MntR wiki: what a two-helix minibinder meets on the regulator's surface

A single phenylalanine is the only aromatic side chain in the site described here, a mostly helical patch on the bacterial transcriptional regulator MntR. Leucines and isoleucines surround it, and charged residues line the edges.

Target, MntR: MLTSTLEDYLEAIIILTKKNKKARIKDIGQHLKVKNPSVVSAVSTLIENGYARQKRYSHVELTQKGRIAAEQIHQKHKTIAKFLKDILKIDEHTAKKDACKIEHIISPQTYKKILLALEETER
Starting binder, 66 residues: SDDDEDERKLEHYRVLYDAAAAILDMAREHGDASPELIAALKSKMPQAERLIREVERRMRRRRRRQ

Structure prediction before any mutation:
Amino acid sequence: MLTSTLEDYLEAIIILTKKNKKARIKDIGQHLKVKNPSVVSAVSTLIENGYARQKRYSHVELTQKGRIAAEQIHQKHKTIAKFLKDILKIDEHTAKKDACKIEHIISPQTYKKILLALEETER
Amino acid sequence: SDDDEDERKLEHYRVLYDAAAAILDMAREHGDASPELIAALKSKMPQAERLIREVERRMRRRRRRQ
């Protein structure tokens, strides 16, 4: 459905929107360490597929579809990072870095097992 | 009951083992995992197996006395 690259953009947009109340092209590029033409291209694709809209020239707003997808992706990243940190006892920096890689390739079944493992540990 | 608590522990340890094994398989397929992640996964899996065996032994002993 979405490429891993576009998923990273969705996640960046919702993080920036929560942090700064809006996600600007410049800020998205800084967050992902990519140049503005790449951001414009990716945002254009997100708009074409119904995940985002551009309200003003400089900022991007998620649609309801986009927010649901971005929240799911962001939650998946946090869940995987927490499993690596809390269960496997990997340092926070490494856990977040590895979680970014794993979240794009993890199967739904494997992700569900991680959720269950965290739920039991949190009790 | 003691059996209900032990069944919950078995499910928990099995879920931990399965999650760790699945992540290890994905990490090896992509060749991209940190050595720290690989080491942690290889350590956690035998640990979960030992805990499973300990709970299963306790359950067998309890059932023999009933």
């Amino acid at each position: 459905m979405l490429t891993s690259t576009l998923e990273d953009y969705l996640e960046a947009i919702i993080i920036l929107t929560k942090k700064n109340k809006k996600a600007r092209i410049k800020d998205i590029g800084q967050h992902l360490k990519v140049k503005n033409p790449s951001v414009v291209s990716a945002v254009s694709t997100l708009i074409e597929n119904g995940y985002a809209r551009q309200k003003r020239y400089s900022h991007v707003e998620l649609t309801q579809k986009g927010r649901i997808a971005a929240e799911q992706i962001h939650q998946k990243h946090k869940t995987i990072a927490k499993f690596l940190k809390d269960i496997l006892k990997i340092d926070e920096h490494t856990a977040k870095k590895d979680a970014c890689k794993i979240e794009h390739i993890i199967s739904p079944q494997t992700y569900k097992k991680i959720l269950l493992a965290l739920e039991e540990t949190e009790r | 009951s003691d059996d209900d608590e032990d069944e919950r522990k078995l499910e928990h340890y099995r879920v931990l083992y399965d999650a760790a094994a699945a992540i290890l398989d994905m990490a090896r397929e992509h060749g991209d995992a940190s050595p720290e992640l690989i080491a942690a996964l290889k350590s956690k899996m035998p640990q979960a197996e030992r805990l499973i065996r300990e709970v299963e032994r306790r359950m067998r002993r309890r059932r023999r006395r009933q």

That phenylalanine is target Phe83. Around it lie target Leu84, Leu88, Ile102, Ile105 and Ile114, with Asp98, Lys101, Lys113 and Glu120 supplying charge. The starting binder met this patch with two helices and the loop between them. In its model, binder Asp18 on helix 1 formed a salt bridge with target Lys113, while binder Leu41 on helix 2 packed against target Leu88. The structures, and every effect on binding described below, were computed by a prediction model; none was measured in a laboratory.

Step 1. Grafting alanine 20 to serine and methionine 26 to alanine onto the starting design, the first best design so far, was predicted to improve its grip on the target plainly. Both positions are on helix 1. Ala20 had no steady target contact, and Ser20 came only lightly near target Phe83 and Leu88. Met26 had covered target Ile105 and Ile106; Ala26 kept only Ile105. Binder Leu16 gained contact with target Ile87. These contacts don't clearly explain the gain, and the swaps weren't separated. Both were carried forward.

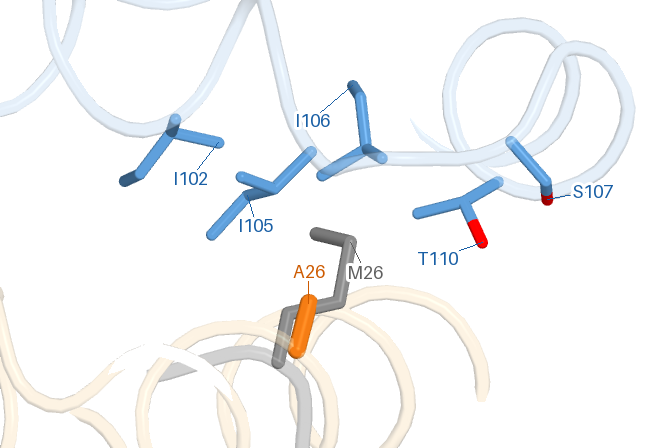
Close-up of methionine 26 to alanine, with the old side chain in gray, the new one in orange and target residues, including Ile105 and Ile106, in blue. In every panel, a dashed line is a polar contact in that particular model; the description keeps to bonds found in a majority of the models.

Step 2. The verdict on histidine 30 to asparagine was unchanged predicted binding, so the best design so far stayed as it was. Position 30, on helix 1, rested against target Ile105 with either side chain, though binder Leu16 lost its contact with target Ile87. Both side chains are polar and kept the same main neighbor, which may be why little changed.

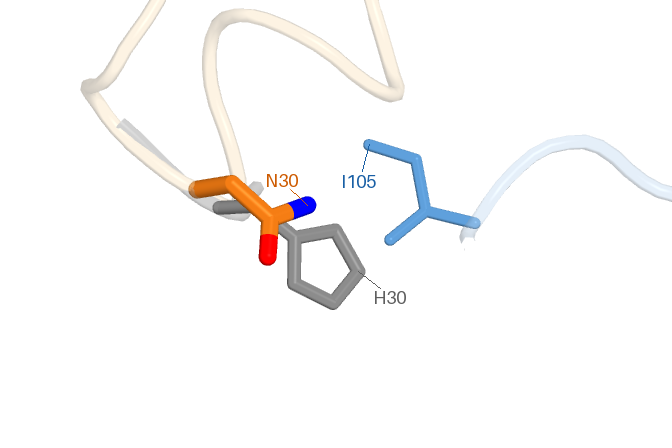
Close-up of histidine 30 to asparagine beside target Ile105.

Step 3. Quick pass on alanine 19 to glutamate with isoleucine 23 to alanine: the pair seemed to hurt binding badly, according to the model, and was dropped. On helix 1, Ala19 had nestled against target Phe83, Lys113 and Ile114, and Ile23 against Phe83 and Ile114. The variant could not be placed with confidence, so its new contacts are unknown. A likely reason is that the pair put charge into a greasy area while removing hydrophobic bulk; the shares can't be divided.

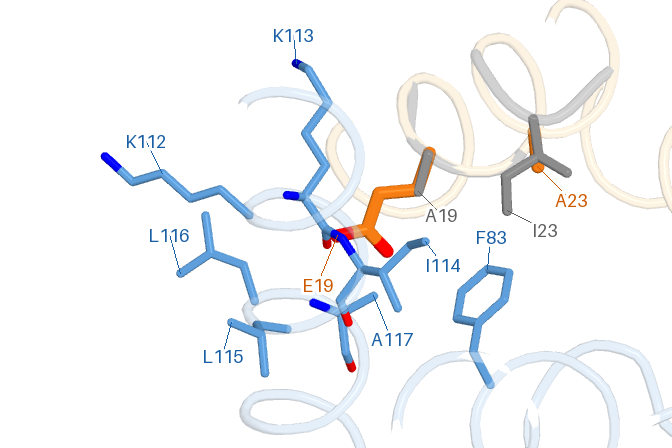
Alanine 19 to glutamate and isoleucine 23 to alanine, laid onto the earlier design's pose, near target Phe83, Lys113 and Ile114.

Step 4. Grafting alanine 26 to asparagine and serine 34 to asparagine onto the best design so far was predicted to loosen its grip on the target severely, and neither was kept. Ala26 had packed on target Ile105 from helix 1, while Ser34, in the loop, had hydrogen-bonded to target Asp98. No trustworthy placement came back for the variant. Asparagine is larger than either original residue, so crowding is one possible cause, at one site or both.

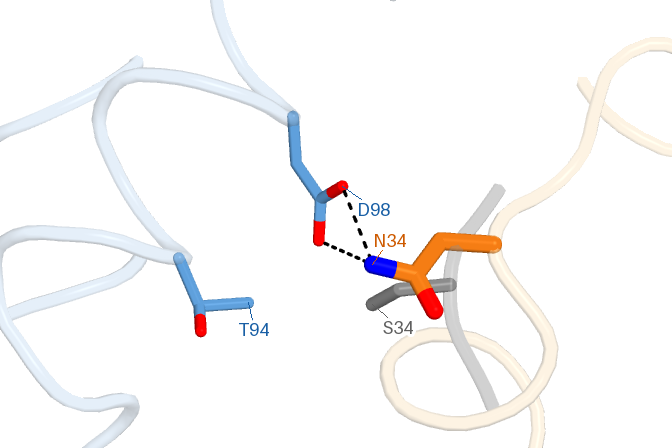
Close-up of serine 34 to asparagine near target Thr94 and Asp98.

Step 5. The verdict on histidine 12 to threonine with isoleucine 23 to serine was much reduced predicted binding, and the best design so far stood. His12, on helix 1, had lain against target Glu120; Ile23 had filled space beside target Phe83 and Ile114. The model gave no reliable pose for the replacements. Small, polar serine probably suits that hydrophobic spot poorly, but threonine 12 may have contributed.

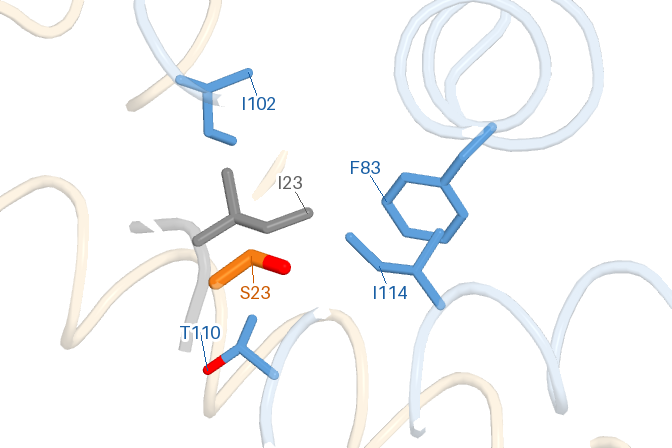
Close-up of isoleucine 23 to serine near target Phe83, Ile102, Thr110 and Ile114.

Step 6. Quick pass on leucine 37 to phenylalanine: it seemed to hurt binding badly in the prediction, and was not carried forward. Leu37, on helix 2, had sat against target Ile90, Asp98 and Ile102. Where the phenylalanine would settle was not predicted reliably. With only one swap made, the drop belongs to this position, and the larger aromatic ring was probably too bulky for the space leucine had filled.

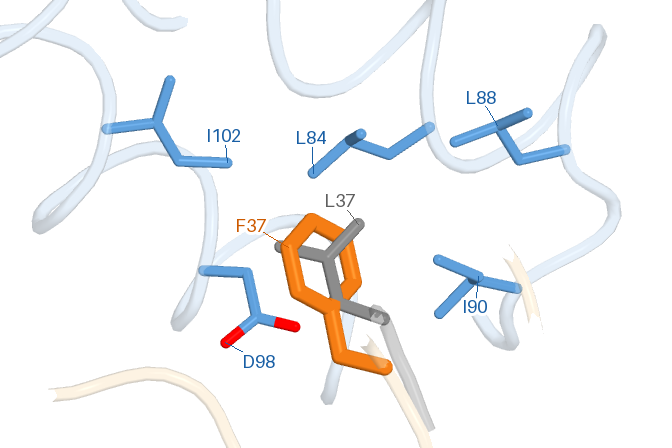
Leucine 37 to phenylalanine, laid onto the earlier design's pose, near target Ile90, Asp98 and Ile102.

Step 7. Grafting alanine 33 to glycine and glutamate 36 to glutamine onto the best design so far was predicted to improve its grip on the target by a large margin, and both were carried forward. Ala33, in the loop, had no steady contact; Gly33 came just within reach of target Asp98. On helix 2, residue 36 stayed lightly in touch with target Ile90 and Thr94. Binder Leu16 was no longer against target Ile87. Losing a negative charge on the side facing Asp98 may have helped, but contacts this slight don't explain so large a gain, or divide it between the swaps.

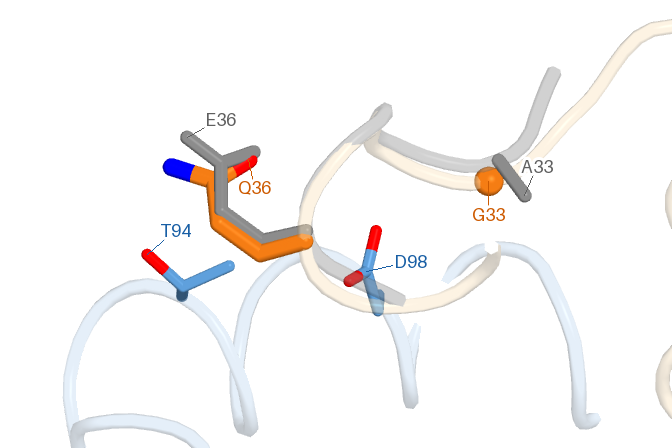
Close-up of glutamate 36 to glutamine and alanine 33 to glycine near target Thr94 and Asp98.

Step 8. The verdict on histidine 12 to tryptophan with aspartate 32 to lysine was unchanged predicted binding, so neither was adopted. His12 had packed on target Glu120. Trp12 covered Glu120 and Glu122, and its side chain hydrogen-bonded to the target backbone at Ala117 and Glu120. In the loop, Asp32 had lightly met target Lys101 and Ile105, whereas Lys32 packed on Ile105. Tryptophan's added contacts may have been offset by swapping a negative charge for a positive one near Lys101.

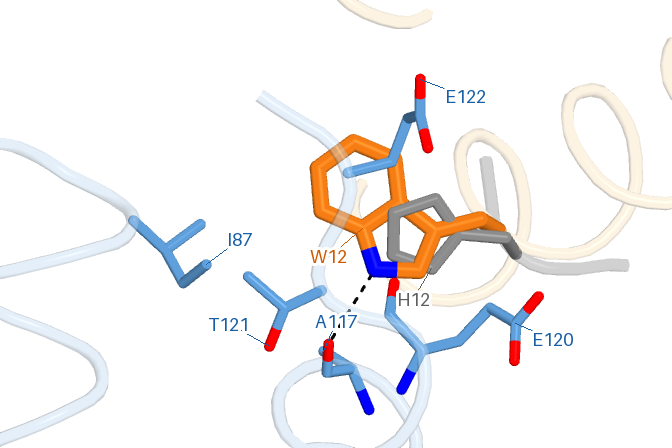
Close-up of histidine 12 to tryptophan near target Ala117, Glu120 and Glu122.

Step 9. Quick pass on arginine 8 to serine with leucine 41 to isoleucine: the two together seemed to hurt binding badly, by the model's estimate, and were left out. Arg8, on helix 1, had paired its charge with target Glu120, despite the like charge of target Arg123 nearby. Leu41, on helix 2, had packed on target Leu88. The variant's pose was too uncertain to read. Serine cannot replace arginine's charge, but the change of shape at position 41 may matter as much.

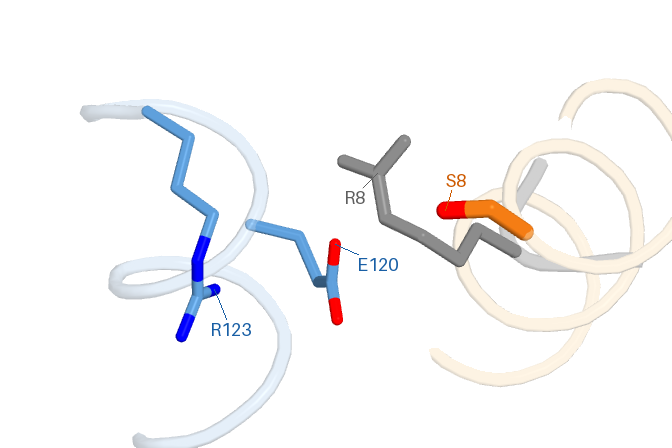
Close-up of arginine 8 to serine near target Glu120 and Arg123.

Step 10. Grafting alanine 40 to arginine onto the best design so far was predicted to loosen its grip on the target plainly, and it was not kept. On helix 2, both Ala40 and Arg40 packed against target Ile90. Binder Gln36 even gained packing on Ile90 and a hydrogen bond to target Asp91. The likely cost was a long, charged side chain set against a hydrophobic one.

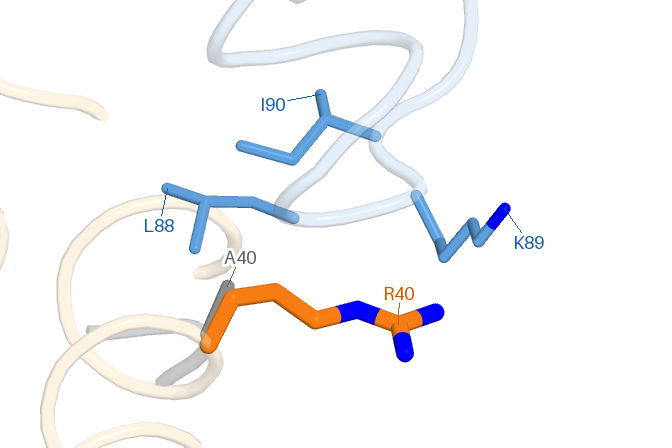
Close-up of alanine 40 to arginine near target Leu88, Lys89 and Ile90.

Step 11. The verdict on serine 20 to phenylalanine with isoleucine 23 to lysine was much reduced predicted binding, and the best design so far was unchanged. Ser20 had only skimmed target Phe83 and Leu88; Ile23 had been buried against target Phe83, Ile102 and Ile114. No dependable pose emerged. Lysine's charge is an unlikely match for those three hydrophobic neighbors, though the bulk added at position 20 could share the blame.

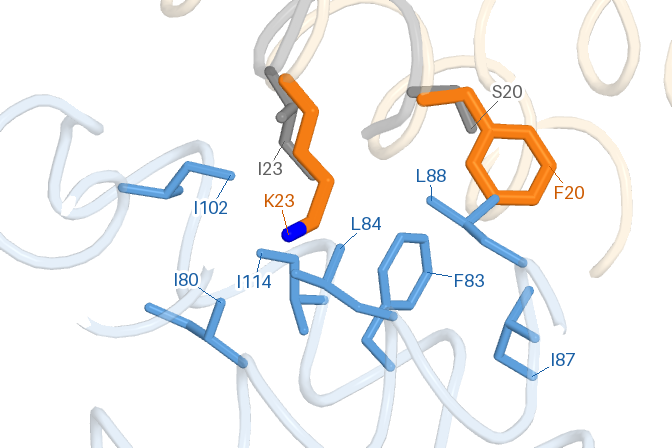
Isoleucine 23 to lysine and serine 20 to phenylalanine, laid onto the earlier design's pose, near target Phe83, Leu88, Ile102 and Ile114.

Step 12. Quick pass on histidine 30 to methionine with lysine 44 to methionine: the pair seemed to hurt binding badly in the computed ranking, and was set aside. Met30 kept target Ile105 and added Lys101. On helix 2, Lys44 had covered target Ile87 and Leu88; Met44 kept only Leu88. Binder Asp32 gained a salt bridge with target Lys101, but Ser34 lost its backbone hydrogen bond to target Asp98 and Leu37 lost target Ile102. Those losses may outweigh the gains; the swaps can't be judged singly.

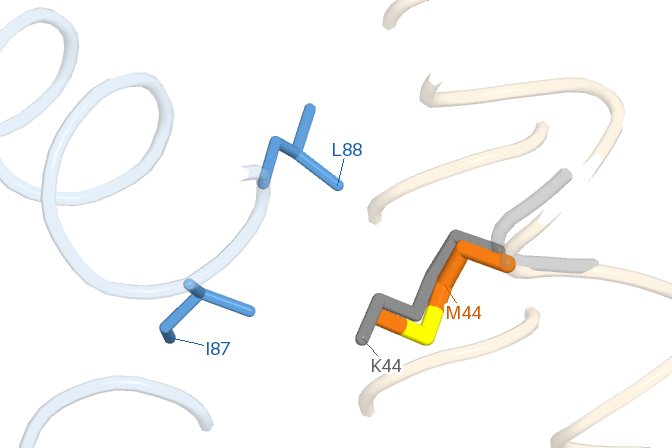
Close-up of lysine 44 to methionine near target Ile87 and Leu88.

Step 13. Grafting leucine 41 to glutamine onto the best design so far was predicted to loosen its grip on the target severely, so leucine stayed. Leu41 had packed on target Leu88 from helix 2, and the replacement had no confident placement. This swap was made alone. The simplest inference is that a polar side chain is a poor partner for Leu88.

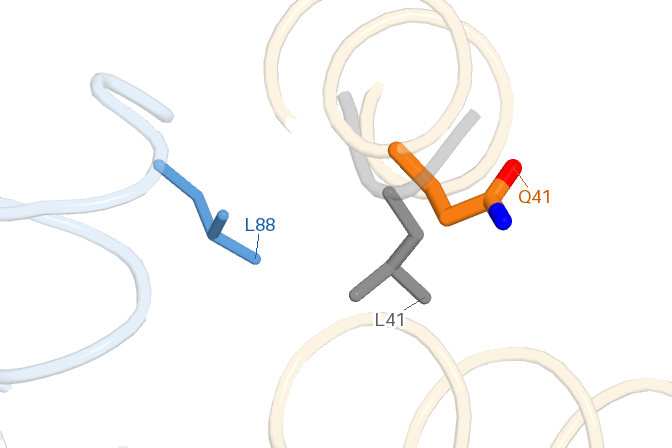
Close-up of leucine 41 to glutamine beside target Leu88.

Step 14. The verdict on aspartate 18 to alanine with lysine 44 to glutamate was much reduced predicted binding, and neither was carried forward. Asp18 had packed on target Lys113 and formed a salt bridge with it; Ala18 kept the packing alone. Lys44 had touched target Ile87 and Leu88, and Glu44 kept only Leu88. Loss of the charge pair is a plausible cause, but the reversed charge at position 44 was not tested separately.

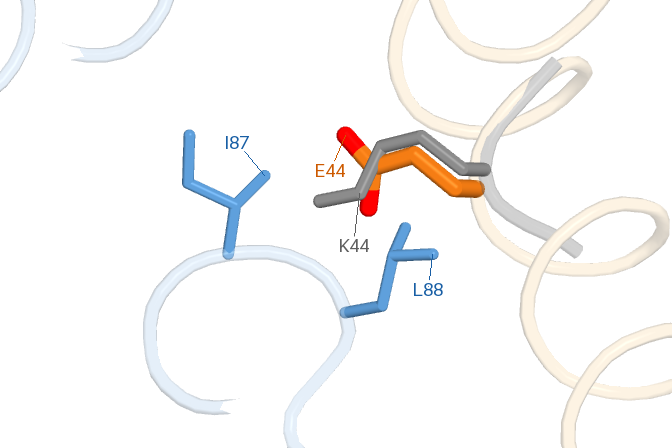
Close-up of lysine 44 to glutamate near target Ile87 and Leu88.

Step 15. Quick pass on histidine 12 to phenylalanine: it seemed to hurt binding badly, the model suggested, and histidine stayed. His12 had packed on target Glu120, and Phe12 covered both Glu120 and Thr121, so contact alone doesn't account for the drop. Phenylalanine's side chain cannot hydrogen-bond, unlike histidine's or the tryptophan of step 8, which may make it a poorer neighbor for a charged glutamate.

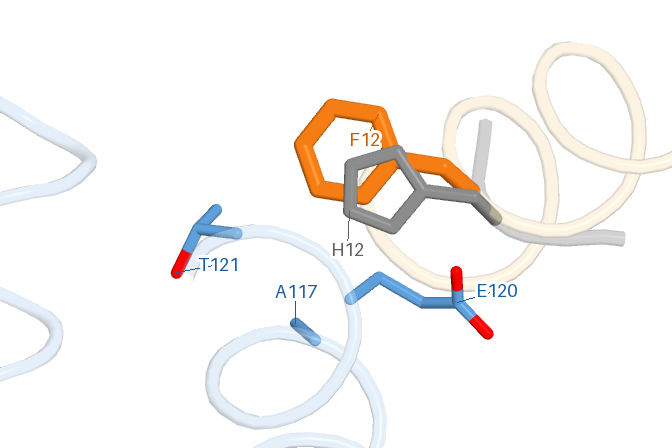
Close-up of histidine 12 to phenylalanine near target Ala117, Glu120 and Thr121.

Step 16. Grafting histidine 30 to phenylalanine and leucine 37 to arginine onto the best design so far was predicted to loosen its grip on the target severely, and both were rejected. His30 had rested on target Ile105, and Leu37 had packed among target Leu84, Ile90, Asp98 and Ile102. The variant had no settled pose. Arginine could in principle attract Asp98, but its charge probably sits badly among the hydrophobic neighbors. Phe30 may also have contributed.

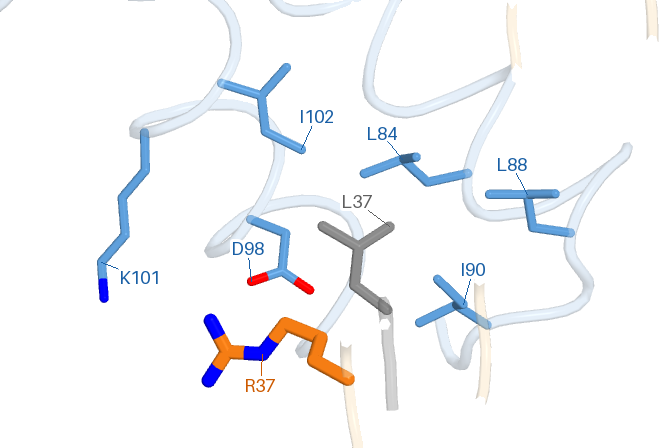
Leucine 37 to arginine, laid onto the earlier design's pose, near target Leu84, Ile90, Asp98 and Ile102.

Step 17. The verdict on alanine 19 to threonine with alanine 26 to glycine was much reduced predicted binding, and the best design so far kept both alanines. Thr19 still met target Phe83 and Ile114 but lost Lys113. Gly26 made only a faint contact with target Ile105, which Ala26 had packed against, and binder Val15 lost target Leu116. Less hydrophobic cover probably played a part, without showing which swap mattered more.

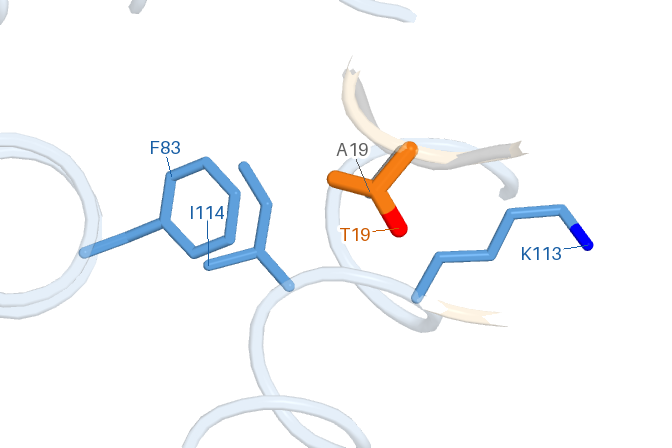
Close-up of alanine 19 to threonine near target Phe83, Lys113 and Ile114.

Step 18. Quick pass on histidine 12 to phenylalanine with arginine 14 to leucine: the combination seemed to hurt binding badly, as modelled, and was dropped. Phe12 reached target Ala117, Glu120 and Thr121, while position 14 had no steady target contact before or after. Binder Val15 lost target Leu116. Since Phe12 alone had fared just as poorly in step 15, it may be enough to explain the result; the effect of Leu14 remains unknown.

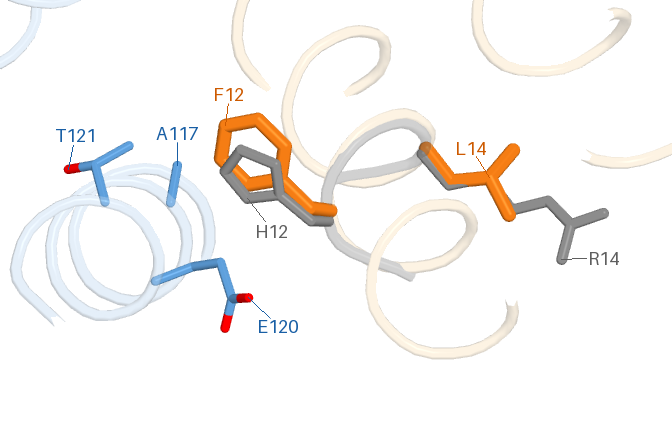
Close-up of histidine 12 to phenylalanine and arginine 14 to leucine near target Ala117, Glu120 and Thr121.

Step 19. Grafting alanine 22 to glycine onto the best design so far was predicted to improve its grip on the target plainly, and it was carried forward. Ala22, on helix 1, had packed on target Thr110; Gly22 merely grazed it. Elsewhere, binder Leu16 regained target Ile87 and Ala26 added target Ile106. Less bulk at position 22 may have let its neighbors fit better.

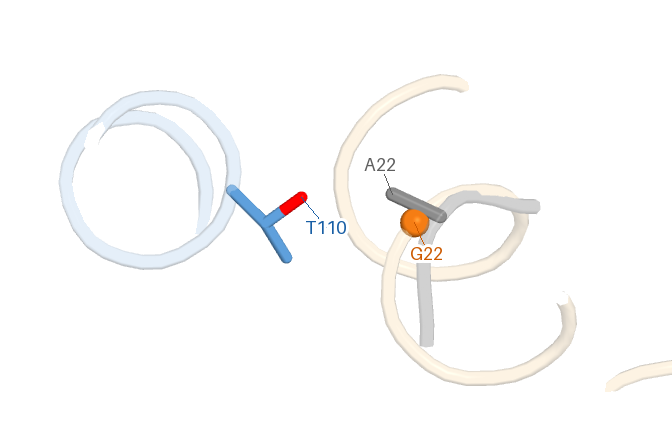
Close-up of alanine 22 to glycine beside target Thr110.

The overall best design is therefore the one from step 19, which combines Ser20, Gly22, Ala26, Gly33 and Gln36. It was predicted to bind far better than the starting design, with a confidently modelled interface.

Best design: SDDDEDERKLEHYRVLYDASAGILDAAREHGDGSPQLIAALKSKMPQAERLIREVERRMRRRRRRQ

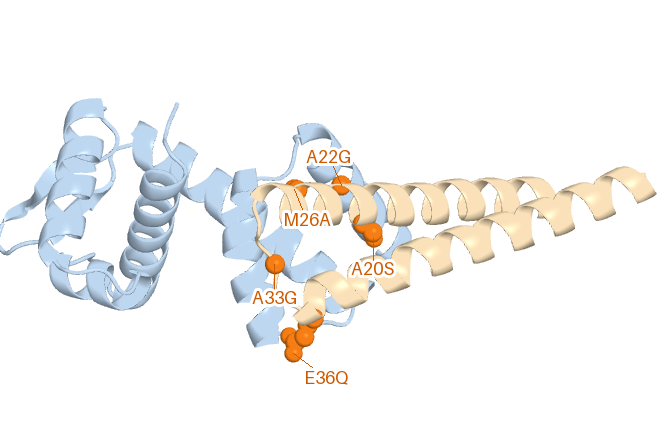
The whole final complex, with the target in pale blue, the binder in pale orange and the side chains that differ from the start as orange spheres.

What this target wants from a binder, as far as the predictions show, is a hydrophobic core with well-placed polar contacts around it. Leucine is favored at binder positions 37 and 41, facing target Ile102 and Leu88: phenylalanine at 37 and glutamine at 41 each failed alone in the model. Isoleucine 23, against target Phe83 and Ile114, looks important too, but alanine, serine and lysine there were only tried alongside other swaps.

Small residues are favored where the helices lie close to the target. Alanine at 40 was preferred to arginine, and glycine at 22 to alanine. Alanine also looks suitable at 19 and 26, with less certainty because its replacements there came in pairs.

At the edges, the predictions favor keeping Asp18 opposite target Lys113 and Ser34 beside target Asp98, though neither was tested alone. Position 12, near target Glu120, favored histidine over phenylalanine; tryptophan held level in a paired swap. Position 30 accepted histidine or asparagine against target Ile105. Glycine 33 and glutamine 36 are worth keeping together, since their separate effects are unknown. What to avoid is charge or extra bulk against the hydrophobic core, and the assumption that more contacts mean stronger predicted binding: Phe12 gained contacts and still ranked far lower.